The target is a metallo-endopeptidase of the ImmA/IrrE family from a Chloroflexota bacterium, and the chain modelled here may be one domain of a larger protein. Enzymes of this kind cut protein chains with the help of a bound metal ion. The site of interest combines a strand, the loops around it and parts of two helical stretches. Much of it is oily, but several acidic residues sit among the nonpolar ones.

The binder is a nanobody, a single antibody domain that makes contact mainly through three loops, CDR1, CDR2 and CDR3. Residues are numbered sequentially along each chain as shown. Every structure and every effect described here is computed by a model, not measured, and real binding may differ.

Target sequence: MLHGRARAIEVWRSHHLSIPVDLQRLVSDLELEIVLFPFKGRVNEMIVGETIGLRPGLPRPWFRWFVAHAVGHYVMHVGSTFELEPWQWVNRARDEWQAEEFAACLLGGPDGWSYSARRLGIPDEKYLLVQKLTGPGG

Starting nanobody: EVQLVESGGGLVQAGGSLRLSCVASGIISDNISYAWYRQPPGNERDWVATISSRIIANADSVKGRFTVSRDNAKNTLYLQMNSLEPEDTATYYCWDINYWIWGQGTLVTVSS

Structure prediction before any mutation:
């Protein structure tokens, strides 16, 4: 079982989540907070300690996706996501795909493949990933 | 249910000041983050400022002129606006980041 998926299932069960996932309750349960921050460049999300920073103006499905992605980093990874040395880039790529798997499985839940992207509250661009990771073959 | 009600808007001369208020009702927690947005006539909403339990951040366009604060005992968010310019003319909204709730807005008009 993929590490990101396994951790998402644990969080889903332990916090009694349902579709659509109540991210505000989850963030509160984990004692995290969300702030808006005017990142330079193309950065949309960042987590430092217990604070999730998001770019202002994100559409709600992308806001939800990036919150879930940041929670994935919080529960699975140590250290800051942007202070890696070059020799750590393999671990960084693994960490990012694990966080993507976490977000897909958290927001999709056990039967995410059976819901529309709108029902799940995720970006259309992420729906194929959610179907792949939450489908019967998954 | 959380409701947000903005007030304090009005007509002001360039260089003047206004203080906007946003009163929150319903379930309130110290770890709830709030933002001010504004919508200039004929344009999309623009982020102005954010306040959380840990940090305050402002848009570059208002830095040094606008100050966000909160009074948790009164469940009230404030936006102090100084050195107002005509381009600050907009409907100002407060927004509860955690519950995704918008207020109805309050109009600020800055004349030259």
């Amino acid at each position: 079982m993929l590490h990101g998926r396994a951790r998402a299932i644990e969080v889903w069960r332990s916090h009694h989540l349902s579709i659509p996932v109540d991210l505000q309750r989850l963030v509160s349960d984990l004692e995290l907070e969300i702030v808006l921050f005017p990142f330079k460049g193309r950065v949309n999300e960042m987590i430092v300690g217990e604070t999730i920073g998001l770019r202002p103006g994100l559409p709600r499905p992308w806001f939800r996706w990036f919150v879930a992605h940041a929670v994935g980093h919080y529960v699975m990874h140590v250290g800051s996501t942007f202070e890696l040395e070059p020799w750590q880039w393999v671990n960084r790529a693994r960490d990012e795909w694990q966080a993507e798997e976490f977000a897909a499985c958290l927001l999709g839940g056990p039967d995410g493949w059976s819901y529309s992207a709108r029902r799940l509250g995720i970006p259309d661009e992420k729906y194929l990933l959610v179907q792949k990771l939450t489908g019967p073959g998954g | 249910e959380v409701q947000l009600v903005e007030s304090g808007g009005g007509l002001v001369q360039a260089g003047g000041s206004l203080r906007l208020s946003c009163v929150a009702s319903g379930i309130i927690s110290d770890n709830i983050s709030y933002a001010w947005y504004r919508q200039p006539p004929g344009n999309e909403r623009d982020w102005v400022a954010t306040i959380s339990s840990r940090i305050i951040a402002n848009a570059d366009s208002v830095k040094g002129r606008f100050t966000v604060s909160r009074d948790n005992a009164k469940n009230t968010l404030y936006l102090q606006m100084n050195s107002l310019e005509p381009e600050d003319t907009a409907t100002y909204y407060c927004w509860d980041i955690n519950y995704w709730i918008w207020g109805q807005g309050t109009l600020v008009t800055v004349s030259s």

On the target, the strand residues E33, I34, V35, L36 and F37 form the centre of the site. Q24, V27 and S28 come from one helical stretch, R60 and F63 from another, and loop residues such as E31, E50, P56 and P59 complete it. In the starting model, the binder's CDR2 holds E33 through S52, S53 and R54, with a salt bridge from R54, while T50 and I55 rest on V35. CDR1 contributes S33, whose side chain hydrogen-bonds to the backbone of I34. In CDR3, I97 sits against L36 and F63, N98 against Q24, and W100 against R60 and F63. Framework residues Y37 and W47 cover L36, and W47 also reaches P38 and P56.

Each step below is compared with the parent, meaning the best design so far. A step's mutations are carried forward only if the step improves on that parent.

The first step pairs N31Q in CDR1 with N98Y in CDR3. Predicted binding is essentially unchanged, so the parent stays as it is. N31 makes only slight contact with the target's S28, L32 and E33, and Q31 has no lasting contact. Y98 keeps N98's packing against Q24, adds I34, and hydrogen-bonds to the backbone of I34. A larger aromatic residue with a polar group can plausibly use both kinds of contact, yet the extra contacts bring no predicted gain.

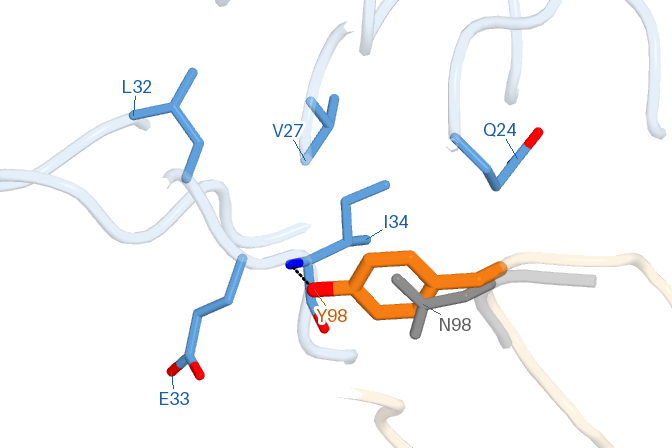
Close-up of N98Y with the target's Q24, V27, L32, E33 and I34; the old side chain is gray, the new one orange and the target's residues blue. These views use one predicted model apiece and draw its polar contacts as dashes; a bond that most other predictions lack is treated as absent in the text.

The next step changes two CDR2 residues, S52G and I55T. The modelled interaction gets stronger, and both mutations enter the parent. S52 gives up its hydrogen bond to E33, leaving G52 with only light contact to E33 and V35. T55 makes a hydrogen bond to E33 while keeping I55's packing on V35, and R54 gains one to the backbone of E50. Threonine probably suits this spot because it has both a hydroxyl for the acidic residue and a methyl for the valine, though the pair was tested together and the credit can't be divided.

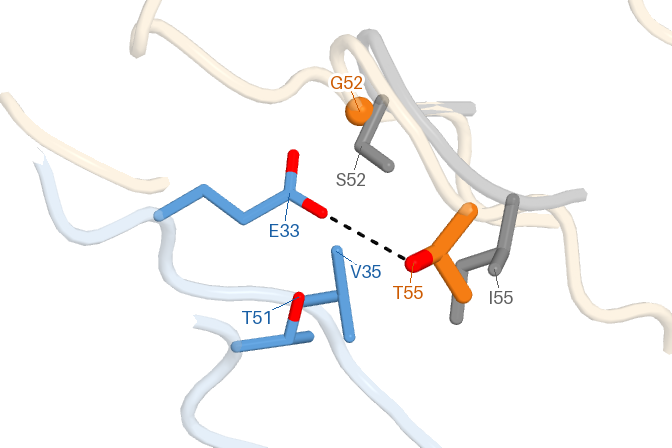
Close-up of I55T and S52G with the target's E33, V35 and T51.

G52Y in CDR2 and W100E in CDR3 come together in the following step. Predicted binding is far weaker, and the parent is kept. The model no longer places the binder reliably, so there are no new contacts to compare. In the parent, G52 lies lightly against E33 and V35, while W100 packs on R60 and F63. Tyrosine brings bulk to a place occupied by glycine, and glutamate replaces a broad aromatic surface with a charge; either could plausibly be harmful, and this step doesn't separate them.

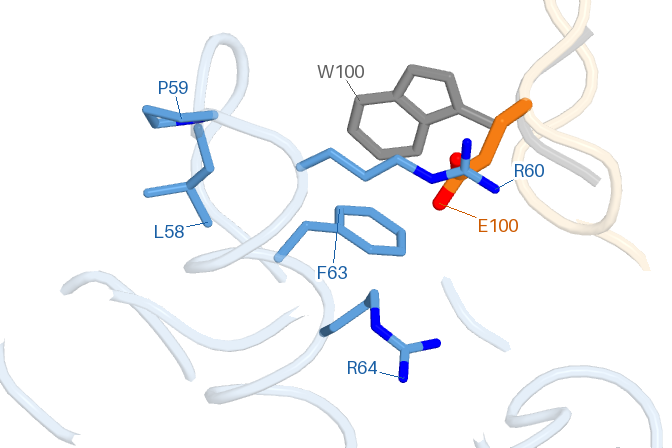
Close-up of W100E, laid onto the earlier design's pose, with the target's L58, P59, R60, F63 and R64.

Next come T50F in CDR2 and N98M in CDR3. The pair is expected to reduce affinity severely, so neither is retained. F50 still packs on V35 and L36, just as T50 does. M98 stays against Q24 and adds V27, but N98's hydrogen bond to Q24 is gone, as methionine's side chain is poorly suited to replace it. Elsewhere, Y37 loses L36, T55 loses its hydrogen bond to E33, and R54 exchanges its bond to the backbone of E50 for one to T51. The polar losses may outweigh the added oily contact, but the two mutations remain entangled.

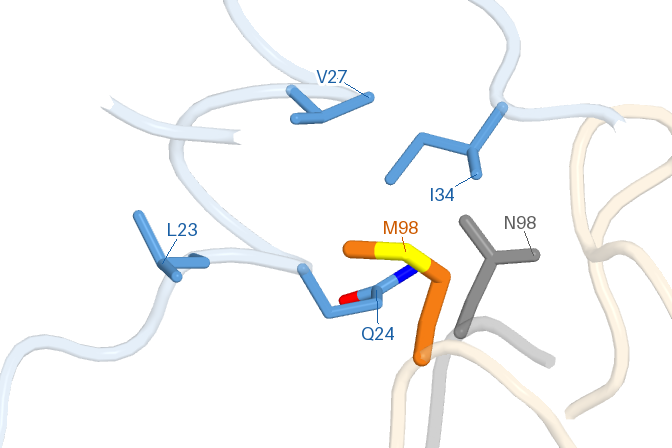
Close-up of N98M with the target's L23, Q24, V27 and I34.

G52L is then tried alone, at the CDR2 position that lies lightly against E33 and V35. It makes predicted binding far weaker, and the parent keeps its glycine. No dependable placement remains from which to read L52's contacts. Since this is a single mutation, the loss belongs to it, and the likeliest reason is size: leucine needs room that glycine does not.

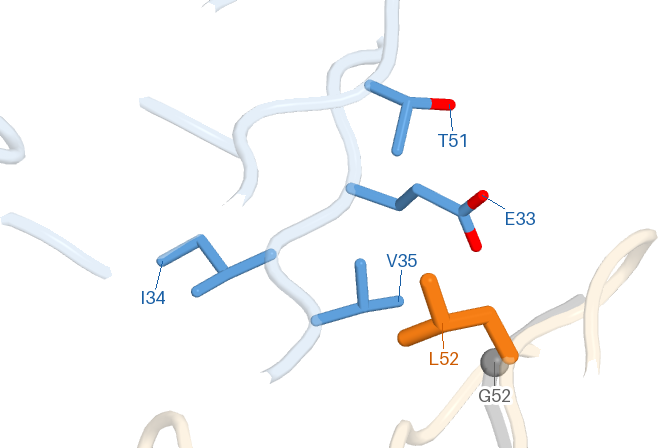
Close-up of G52L, laid onto the earlier design's pose, with the target's E33, I34, V35 and T51.

The next step joins R54L in CDR2 to N98F in CDR3. The modelled interaction gets much weaker, and the parent is unchanged. R54 has a salt bridge with E33, packs against it, and hydrogen-bonds to the backbone of E50; L54 retains only the hydrogen bond from its own backbone to E33. F98 packs on Q24, V27 and I34 but lacks N98's hydrogen bond to Q24. Leucine has no positive charge to offer E33, a plausible part of the loss, though the change at 98 may contribute too.

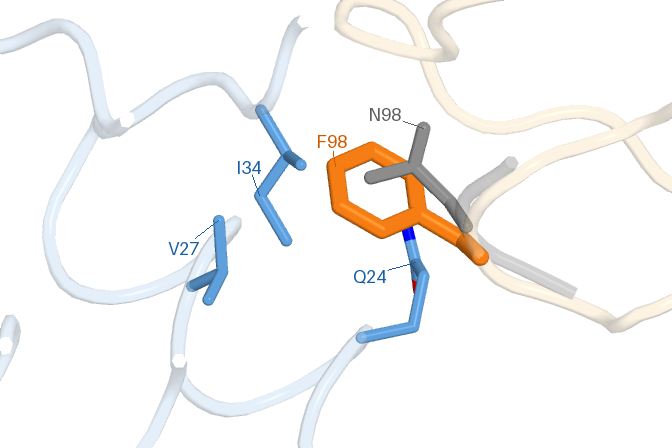
Close-up of N98F with the target's Q24, V27 and I34.

S29T is a small mutation in CDR1, made alone. Predicted binding is about the same, and S29 stays. S29 has no lasting target contact, whereas T29 hydrogen-bonds to Q24, and the binder's A57 also comes to pack on F37. The contacts don't explain why these additions yield no predicted benefit.

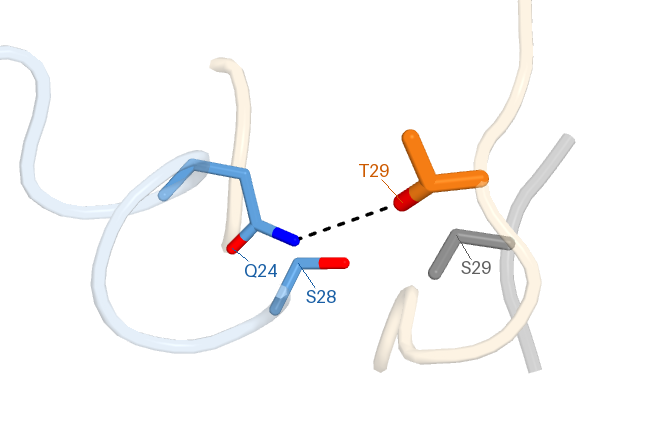
Close-up of S29T with the target's Q24 and S28.

In another single mutation, R54P, proline takes the place of the CDR2 arginine. This is expected to reduce affinity drastically, so the parent retains R54. The arginine's salt bridge with E33, and its hydrogen bonds to E33 and the backbone of E50, have no counterpart that can be read, because the model offers no trustworthy placement for the variant. Proline lacks the positive charge and also cannot donate a backbone hydrogen bond, which together plausibly account for the loss.

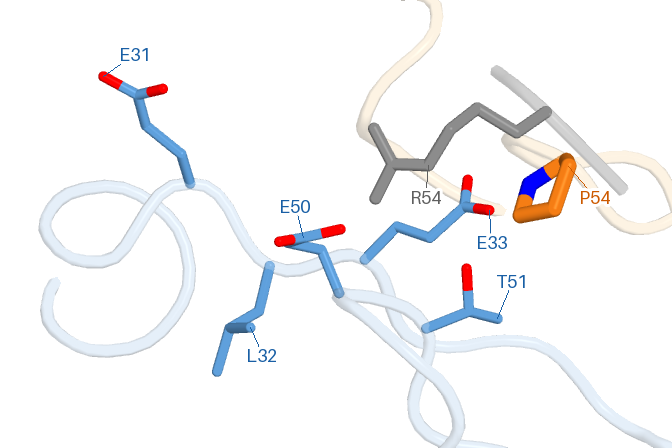
Close-up of R54P, laid onto the earlier design's pose, with the target's E31, L32, E33, E50 and T51.

CDR1 is changed at two positions in the next step, S29L and N31I. Predicted binding is weaker, and the parent stands. Neither S29 nor L29 has a steady contact. N31 brushes V27, S28, E31, L32 and E33, and I31 loses even that, while the neighbouring I32 packs on E33. Swapping two polar residues for oily ones gives them no nonpolar partner here, which may be why nothing is gained, but the size of the loss isn't explained by the contacts.

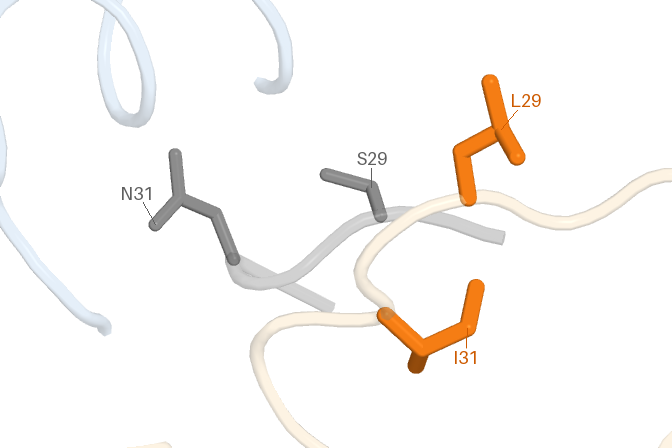
Close-up of N31I and S29L, with the old binder laid onto the new pose and no target residue near enough to be drawn.

S33F in CDR1 and T50Y in CDR2 are introduced together. Predicted binding is far weaker, and both original residues remain in the parent. S33 hydrogen-bonds to the backbone of I34, and T50 packs on V35 and L36, whereas the variant has no reliable placement to compare. Two large aromatic rings replacing two small side chains probably crowd the interface, although the step cannot show which matters more.

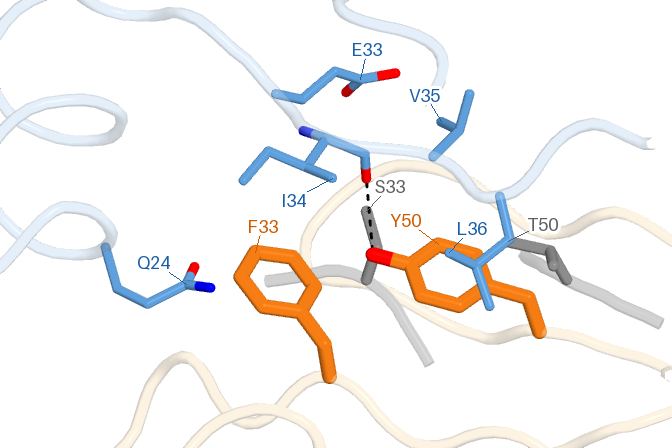
Close-up of T50Y and S33F with the target's Q24, E33, I34, V35 and L36.

The next pair is S29K in CDR1 and Y99H in CDR3. Predicted binding is practically unchanged, so the parent remains. S29 and K29 both lack lasting contact, and H99 packs on Q24 as Y99 does. With the same contact preserved and no new one formed, a flat outcome is unsurprising.

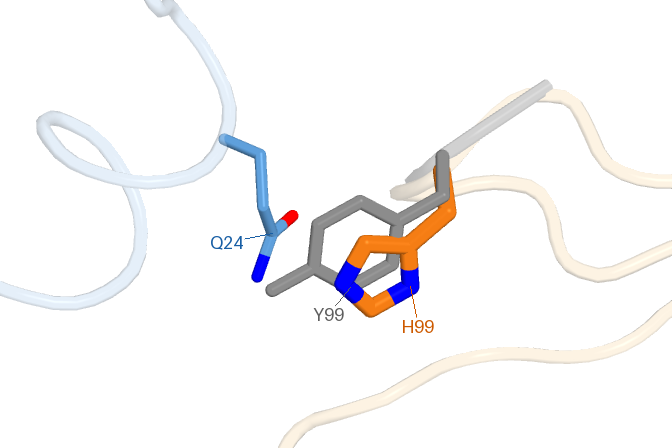
Close-up of Y99H with the target's Q24.

I97L, a single mutation in CDR3, follows. It is expected to enhance affinity, and leucine joins the parent. I97 packs on I34, L36 and F63; L97 keeps I34 and L36 but not F63, while T55 gains a hydrogen bond to T51. Leucine has the same oily character and size as isoleucine in a different shape, which may fit better, but the listed contacts alone don't account for the gain.

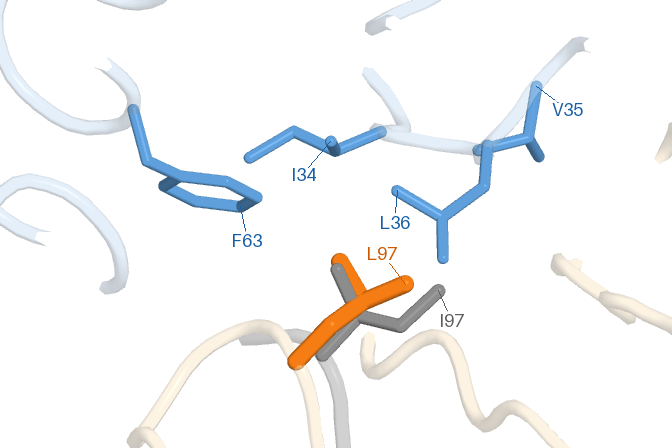
Close-up of I97L with the target's I34, V35, L36 and F63.

A57V at the end of CDR2 is combined with Y99R in CDR3. Predicted binding is improved, and both mutations are carried forward. A57 only grazes L36 and F37, while V57 packs on V35 and F37. R99 gives up Y99's packing on Q24 for light contact with Q24 and R60. T50 also loses L36, and T55 its hydrogen bond to T51. The larger oily side chain at 57 is a plausible source of the gain, but Y99R was never tested apart from it.

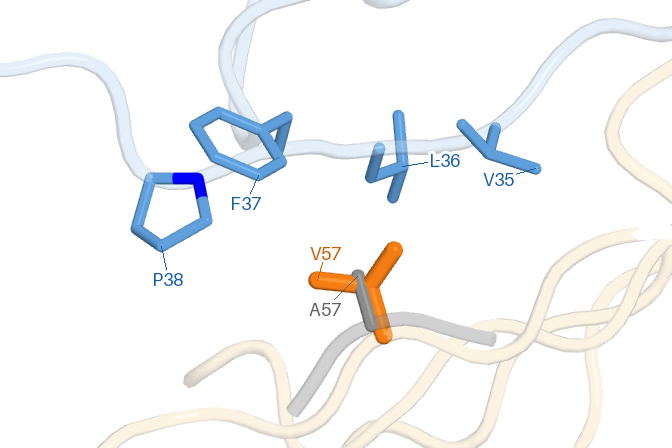
Close-up of A57V with the target's V35, L36, F37 and P38.

Next, N31K in CDR1 is paired with W100V in CDR3. The modelled interaction becomes far weaker, and the parent is left alone. In this parent, N31 packs on S28 and hydrogen-bonds to its backbone, and W100 covers P59, R60 and F63. The variant has no placement firm enough to give new contacts. Valine has much less surface than tryptophan to spread over that patch, a likely contributor, but the lysine's share is unknown.

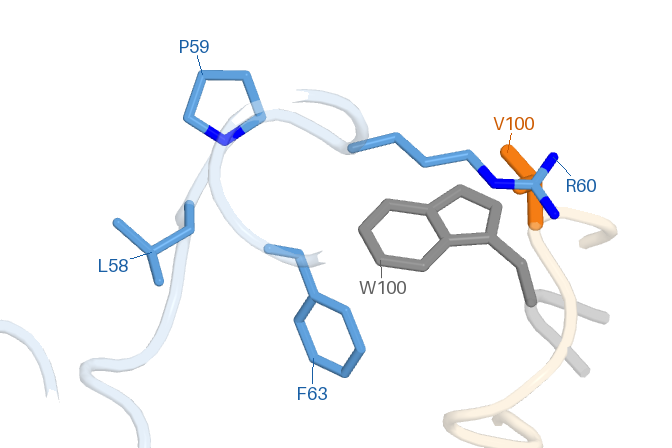
Close-up of W100V, laid onto the earlier design's pose, with the target's L58, P59, R60 and F63.

N31S in CDR1 and S53K in CDR2 are tested together. Predicted binding holds at about the same level, so neither is adopted. S31 keeps only faint contact with Q24 and S28, without N31's hydrogen bond. K53 preserves the backbone hydrogen bond to E33 but loses the one made by the serine side chain. Lysine's positive charge near an acidic residue may offset some of that loss.

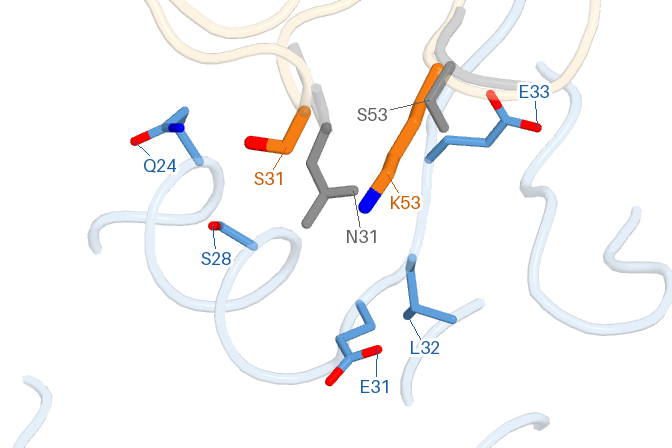
Close-up of N31S and S53K with the target's Q24, S28, E31, L32 and E33.

The following step combines T55S in CDR2 with L97P in CDR3. Predicted binding is reduced, and the parent is retained. S55 keeps the side-chain hydrogen bond to E33 and adds one from its backbone, but loses T55's packing on V35. P97 packs on F63 alone, where L97 also covers I34 and L36. Both replacements remove oily contact, which plausibly explains the direction of the result without dividing the blame.

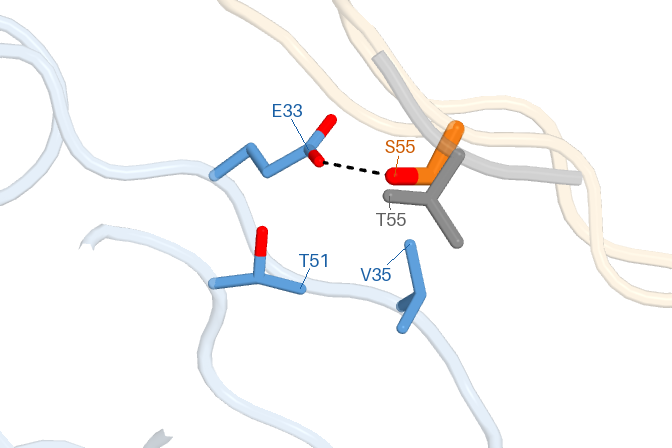
Close-up of T55S with the target's E33, V35 and T51.

That makes the parent from the A57V and Y99R step the best design overall. It carries S52G, I55T, A57V, I97L and Y99R, and its predicted binding is far stronger than that of the starting nanobody.

Final nanobody: EVQLVESGGGLVQAGGSLRLSCVASGIISDNISYAWYRQPPGNERDWVATIGSRTIVNADSVKGRFTVSRDNAKNTLYLQMNSLEPEDTATYYCWDLNRWIWGQGTLVTVSS

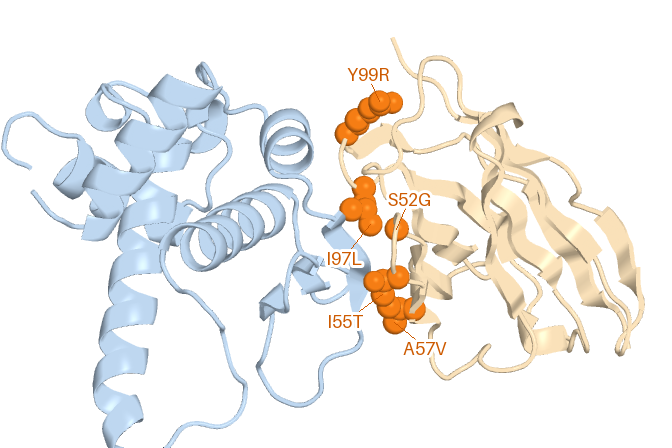
The whole final complex, with the target pale blue, the binder pale orange and the side chains that differ from the start shown as orange spheres.

Taken together, the predictions favor a binder that answers the acidic E33 with charge and hydrogen bonds while covering the oily strand beside it. R54 is the clearest anchor: its loss to proline alone is severe, and leucine does badly too, though in a pair. S53 adds hydrogen bonds to E33, but lysine there is tolerated alongside N31S. Position 55 seems to want a small side chain that is both polar and partly oily, as threonine is, although its evidence comes from pairs.

Position 52 favors glycine. Leucine fails there by itself, and tyrosine fails in company, so bulk is best avoided. Small residues also look safer at 33 and 50, where aromatic replacements accompany large predicted losses, always in pairs.

For the oily surface, the predictions favor leucine at 97, the one gain isolated to a single mutation, and probably valine at 57. Proline at 97 is doubtful. Tryptophan at 100 covers P59, R60 and F63, and neither glutamate nor valine is a promising substitute, though each was tested with another mutation. N98 is best kept for its polar link to Q24: methionine and phenylalanine appear in much weaker pairs, while tyrosine, which can also hydrogen-bond, was tolerated in the starting design.

The edges are more forgiving. Position 29 accepts threonine, and lysine at least alongside Y99H; position 31 accepts glutamine or serine in the pairs tried. Oily residues at both positions together are less favorable. At 99, histidine is tolerated and arginine belongs to an improved pair, so packing on Q24 from there doesn't seem essential.